User: How can a nanobody grip a site that mixes opposite charges, small hydrophobic patches and a strand with backbone groups open to hydrogen bonding? The target is a bacterial DUF1064 domain-containing protein.

Target sequence: MRIRKGKARARRVPGTMNKTEQAYNEVLQTRLEAGELLSVKFEPMKLRLADRTFYEPDFLVVLSNGEMEFHEVKGRPGQGPGGWMDDARVKIKVAAKEYWEYHFVGVSKLPRDGGWKVERF

Starting nanobody: EVQLLESGGGLVQAGDSLRLSCAASGRTENTYAMGWFRQAPGKEREFVAAIIRSGSSTYYADSVKGRFTISRDNAKNTVYLQMNSLKPEDTAIYYCAATEYIYLDPVEQLKKFDYWGQGTQVTVSS

The predicted pose of the binder on its target:
């Protein structure tokens, strides 16, 4: 894939994890192997928020008790304060309200210690 | 941002039961795990039990398995430690702890609790 010159981000290949998503997937796979999770799916579906407006969560996670969570990896590095694009946070909040049957979780990789800060919507 | 307040400690006889409570306040919605630690005089603080908010997964130190049960009431933002068949060796200050972080390494996870309560004394006499 040719990366454009200038400031535009390269377009991701659909179905392919970026490095941050890969790192979080390692955490999810560890939890899956431990029996804390029953299932992990990357880019499982698009959620309709409004006419022609969709949100595609990074992961769908099924917990050992059967509850379902959508997990969103915040865009890092190079993001502004909080590590989220403004429209991404809006979409997650709207999705959490509209799809109240599920849980919505954001995770941000910390620059130190290798941990992931959790935020629930 | 999270404040933790333990209660339920006291003096009991060996073989008795006791239930500790930890009330969480502040921005509690972002906690990933809550747990209990204890510290006897002259000893290092040690892990007792933990519970993951996003599921029913619980973890126990070997010394308390089968006797202690951790549980959570999300509506009250409260975590409980039911302590049965208490022994003099269980005498300690019990601390509630919480974390908003997930770590890959399980050993590191148990070391990285960010919020701590004041502690509540449990004394078990023979």

Expert: It has to match charge, shape and backbone geometry together. In the starting model, the binder's CDR3 loop pairs with the target strand at W116 and V118 and reaches the helix carrying V27 and R31. CDR1 also meets both, while CDR2 lies by target E36. All structures and binding effects here are computed, and none is measured.

User: What does the CDR3 swap K112T do?

Expert: This variant is expected to be a weaker binder. Lysine forms a salt bridge with target D113, whereas the short, neutral threonine finds no lasting partner. Nearby packing shifts, and binder Y103 and Q109 lose hydrogen bonds to target R31, so the charge pair may help position the loop. The starting design remains the reference, the best so far, on which each new variant is built.

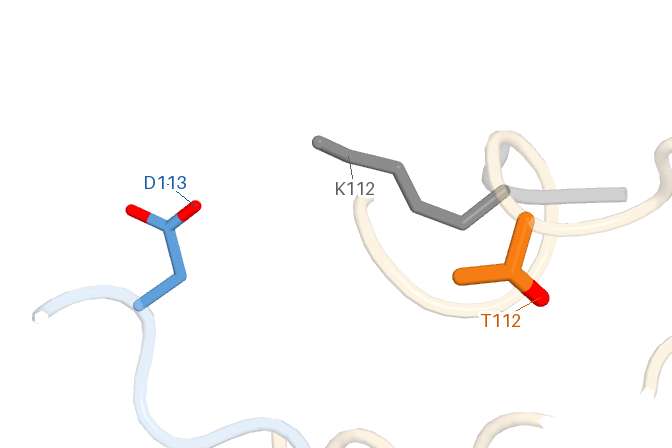
K112T beside target D113, with the old side chain gray, the new one orange and the target's residues blue. The close-ups each come from a single predicted structure, whose polar contacts are dashed; the text follows the consensus of the predictions, so the two can differ.

User: What about Y32N+S54P, in CDR1 and CDR2?

Expert: A much weaker binder is expected, so the reference stays. Binder Y32 donates or accepts a hydrogen bond at target R31 in the reference, and S54 grazes target L63, but the variant cannot be placed reliably. Asparagine may lack tyrosine's reach, or proline may distort CDR2.

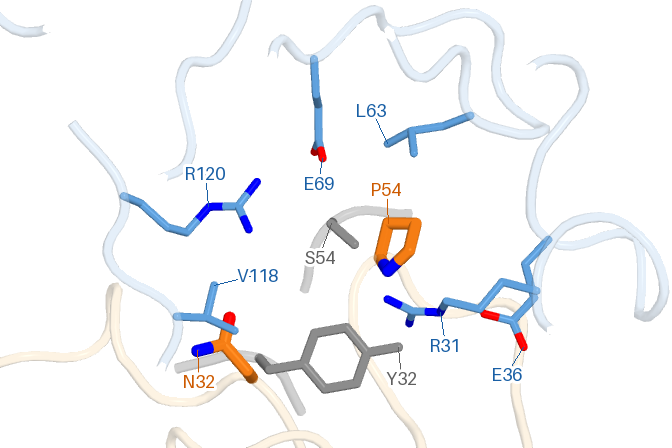
Y32N+S54P with target R31, E36, L63 and R120.

User: And Y59A+E100Y, in CDR2 and CDR3?

Expert: This too is expected to be a much weaker binder, and is dropped. The swaps remove the side chain that hydrogen-bonds to target E36 and the negative charge that pairs with target K117. Either loss could matter, but there is no trustworthy pose to show the new contacts.

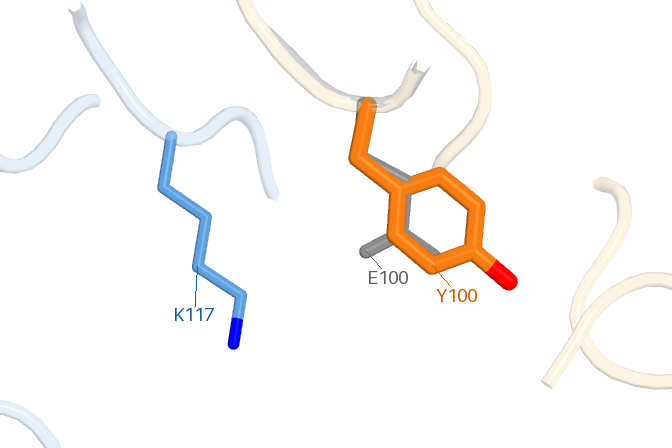
E100Y beside target K117.

User: How does Y32D+I102S fare?

Expert: It is predicted to be a far weaker binder, with an uncertain pose, and neither swap is kept. In the reference, Y32 bonds to target R31, while I102 in CDR3 rests on target V118 and pairs backbones with W116. Serine can offer the same backbone bond but little hydrophobic surface, and aspartate may be too short despite its suitable charge.

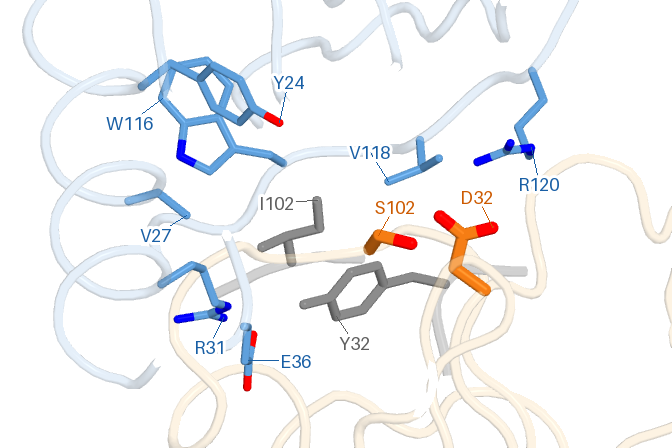
Y32D+I102S laid onto the reference pose, with target R31, E36, W116 and V118.

User: What happens with E100D+D114N, both in CDR3?

Expert: The variant is expected to be a stronger binder and becomes the reference. D100 keeps glutamate's packing and salt bridge with target K117 and its backbone bond with V118. Binder position 114 has no stable target contact before or after. Elsewhere, the backbone of binder S54 gains a bond to target N65, and binder Y101 leaves target W116. The shorter acid may hold the same charge pair with less flexibility, but neither swap can be credited alone.

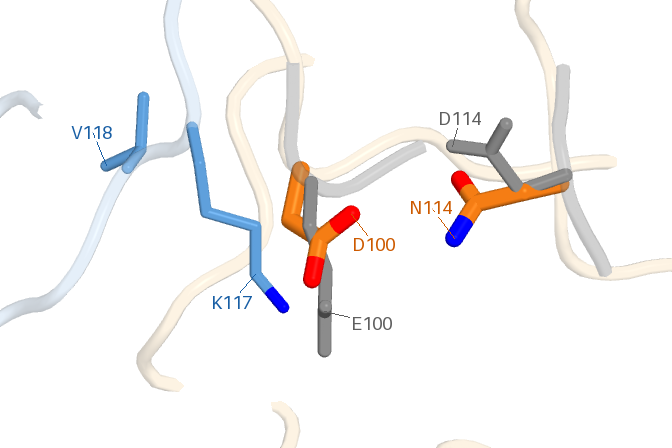
E100D+D114N with target K117 and V118.

User: What does G55S do in CDR2?

Expert: It is expected to be about as strong a binder, so glycine stays. Glycine makes no persistent contact, and serine only brushes target E36, L63, S64 and N65. Meanwhile, binder I52 and R53 lose their packing against target E36 and R120, respectively. Being near the surface apparently brings no net gain.

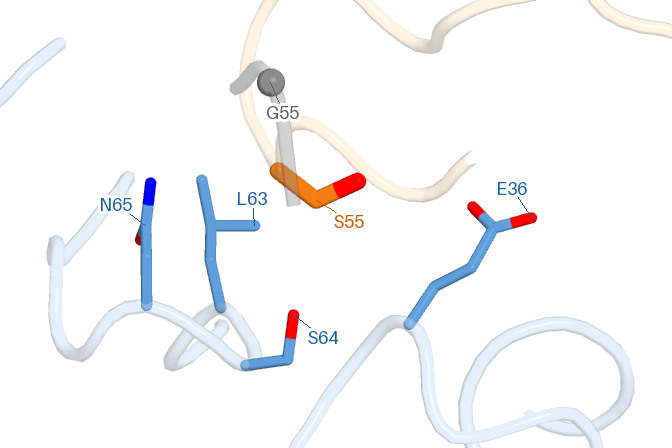
G55S with target E36, L63, S64 and N65, the old binder laid onto the new pose.

User: And E29P+L104F, in CDR1 and CDR3?

Expert: The prediction is a much weaker binder, leaving the reference unchanged. Proline gives up a glancing contact with target R120. L104 lies against V27 and T30 on the target helix, while phenylalanine keeps only T30. Binder N30 gains packing with target R120, and R53 a salt bridge with target E69, evidently without compensating. The ring may fit the helix poorly, or proline may strain CDR1.

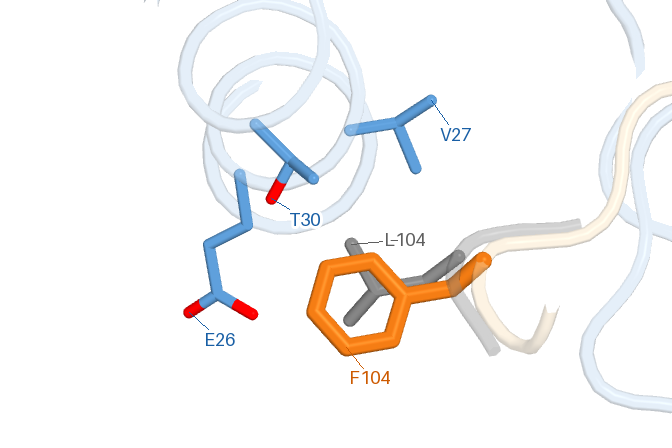
L104F with target E26, V27 and T30.

User: What about Y101V in CDR3?

Expert: A stronger binder is expected, and this becomes the reference. Tyrosine contacts target L110 and K117; valine keeps both and adds G115 and W116. Its compact, branched side chain favors extended backbones and probably seats better against the strand. Binder Y59 and the L104 backbone also gain hydrogen bonds to target E36 and R31, respectively, and binder P106 settles against target T30.

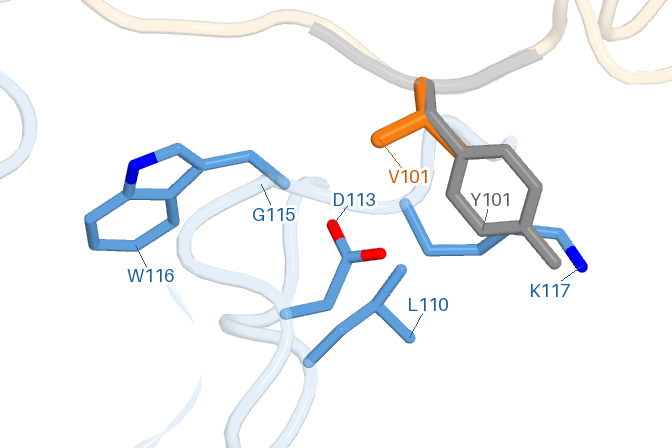
Y101V with target L110, G115, W116 and K117.

User: And V101L at the same position?

Expert: Leucine is expected to make a weaker binder, so valine stays. It retains target L110 and K117 but loses G115 and W116. Three binder residues, Y32, Y103 and L104, also lose their bonds to target R31, although there are gains elsewhere, including a salt bridge from K112 to target D113. As valine and leucine are both hydrophobic, shape probably decides.

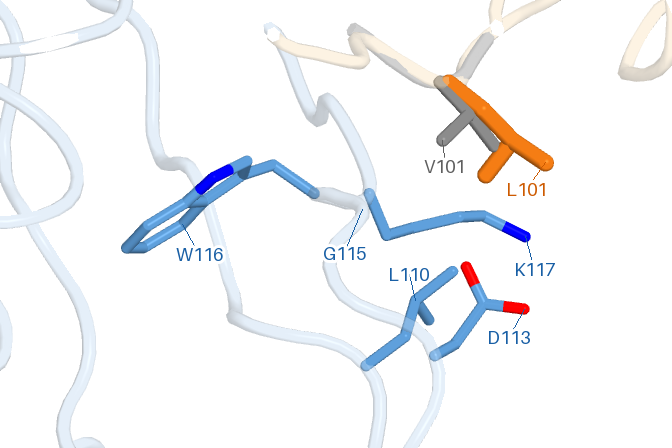
V101L with target L110, G115, W116 and K117.

User: How does R53F+Y103K, in CDR2 and CDR3, compare?

Expert: It is expected to be a weaker binder and is set aside. F53 removes a positive charge near target R120 but makes no lasting contact. Y103 lies along target D113, G114 and G115 and hydrogen-bonds to D113 and, through its backbone, R31. Lysine manages only G115 packing and a bond to the D113 backbone. Binder Y32 also loses its bonds to target R31 and E36. These losses may outweigh any relief from repulsion.

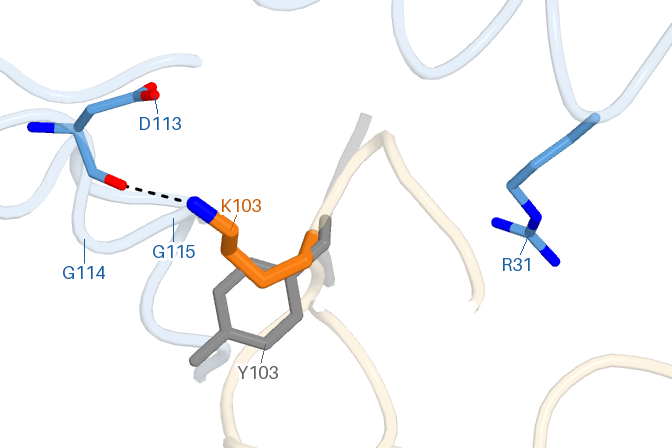
Y103K with target R31, D113, G114 and G115.

User: What comes of Y59K+D100E?

Expert: A far weaker binder is expected, with no dependable pose, so the reference holds. The swaps replace the tyrosine bonded to target E36 and lengthen the acid paired with target K117. Lysine could in principle pair with E36, but may not reproduce the ring's geometry. Glutamate reaches K117 in the starting design, which casts suspicion on Y59K without isolating it.

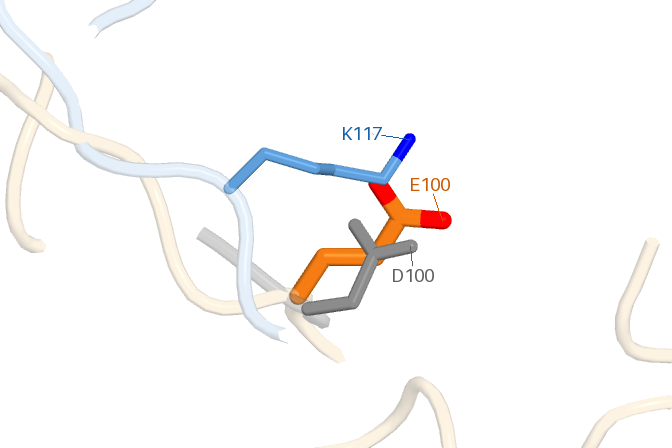
D100E laid onto the reference pose, beside target K117.

User: And S56D+L104V, in CDR2 and CDR3?

Expert: This is expected to be a comparable binder, and is not carried forward. Position 56 loses a faint contact with target N65. V104 keeps leucine's packing on target E26 and V27 but not its backbone bond to R31, while binder Y59 gains packing on target E36. The helix seems to tolerate a smaller aliphatic group.

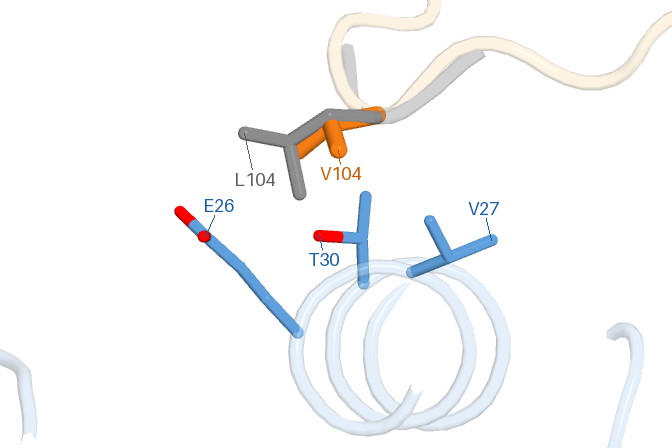
L104V with target E26, V27 and T30.

User: What about S57V+K112R, in the same two loops?

Expert: The pair is expected to give a stronger binder, the new reference. Serine only skims target E36, whereas valine packs against it, plausibly along its carbon stem. K112 has no stable contact in the preceding reference, and arginine restores the salt bridge to target D113, perhaps through its longer reach. The binder's L104 backbone also gains a bond to target T30. Either swap or both could be responsible.

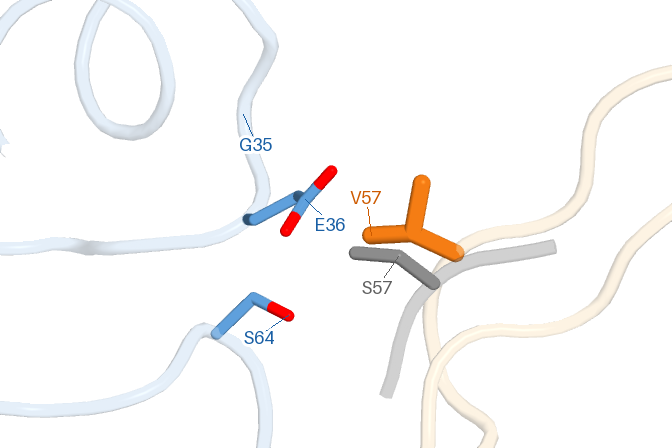
S57V with target G35, E36 and S64.

User: How does N30D+V101A, in CDR1 and CDR3, turn out?

Expert: It is expected to be a weaker binder, and the reference stands. Binder D30 preserves asparagine's packing with target V118 and E119 and its bond to the R120 backbone. Alanine, however, trades valine's packing on target L110, G115 and W116 for marginal contacts. It is probably too small, though the new charge at position 30 may also cost something.

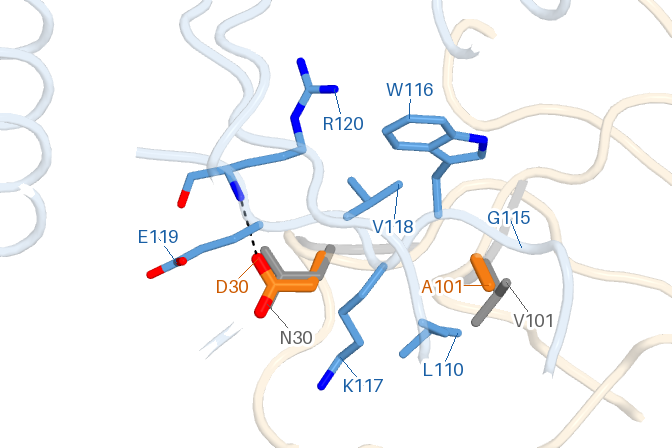
N30D+V101A with target L110, W116, V118, E119 and R120.

User: And D100E+L104M, within CDR3?

Expert: Here too a weaker binder is predicted, so both swaps are discarded. Glutamate keeps the backbone bond to target V118 but loses the packing and salt bridge with K117. Methionine still meets target E26 and V27 but loses T30 packing and the backbone bonds to T30 and R31. Either longer, more flexible side chain might unsettle the loop.

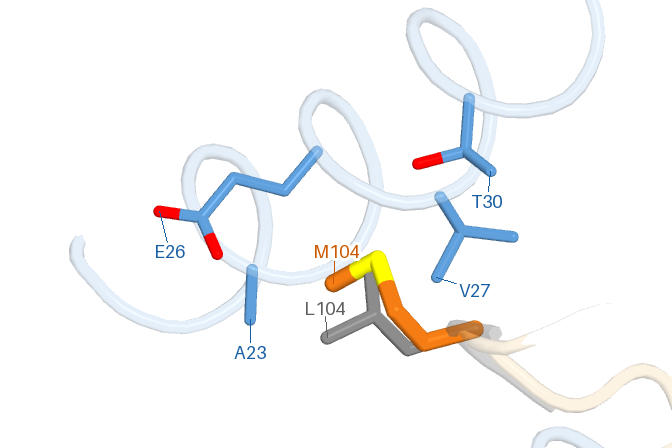
L104M with target A23, E26, V27 and T30.

User: Which design is best overall?

Expert: The one carrying S57V+E100D+Y101V+K112R+D114N. It is expected to be a much stronger binder than the start, and its interface is modelled with confidence.

Final sequence: EVQLLESGGGLVQAGDSLRLSCAASGRTENTYAMGWFRQAPGKEREFVAAIIRSGSVTYYADSVKGRFTISRDNAKNTVYLQMNSLKPEDTAIYYCAATDVIYLDPVEQLKRFNYWGQGTQVTVSS

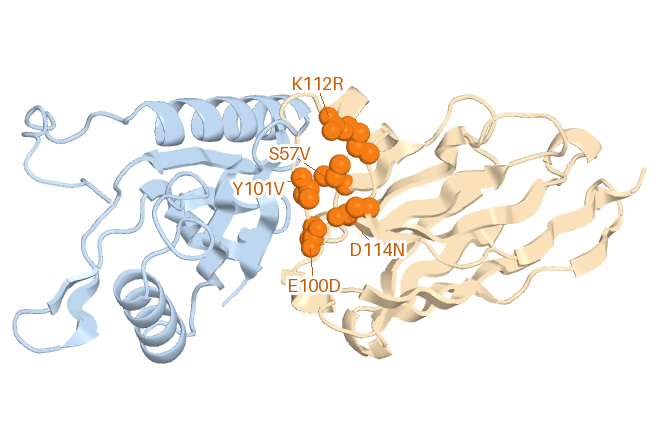
The whole final complex, with the target pale blue, the binder pale orange and side chains that differ from the start as orange spheres.

User: So what does this target want from a binder?

Expert: The predictions favor a CDR3 whose backbone pairs with the target strand through positions 100 and 102. On the binder, they favor an acid at 100, probably aspartate, facing target K117; compact valine at 101; and a positive residue at 112, arginine in the best design, facing target D113. Single swaps support the preferences for valine at 101 and for lysine over threonine at 112, while the rest are less certain.

Around that core, binder I102 covers target V118, Y103 lies along target D113 to G115, and leucine or valine at 104 suits the helix. Binder N30 holds the target R120 backbone, Y32 and Y59 supply hydrogen bonds around target R31 and E36, and V57 adds packing on target E36.

The predictions disfavor tyrosine or leucine at binder position 101 and threonine at 112. Paired swaps also suggest avoiding alanine at 101, serine at 102, phenylalanine or methionine at 104, proline at 29 or 54, loss of the acid at 100, and replacement of the tyrosines at 32, 59 and 103.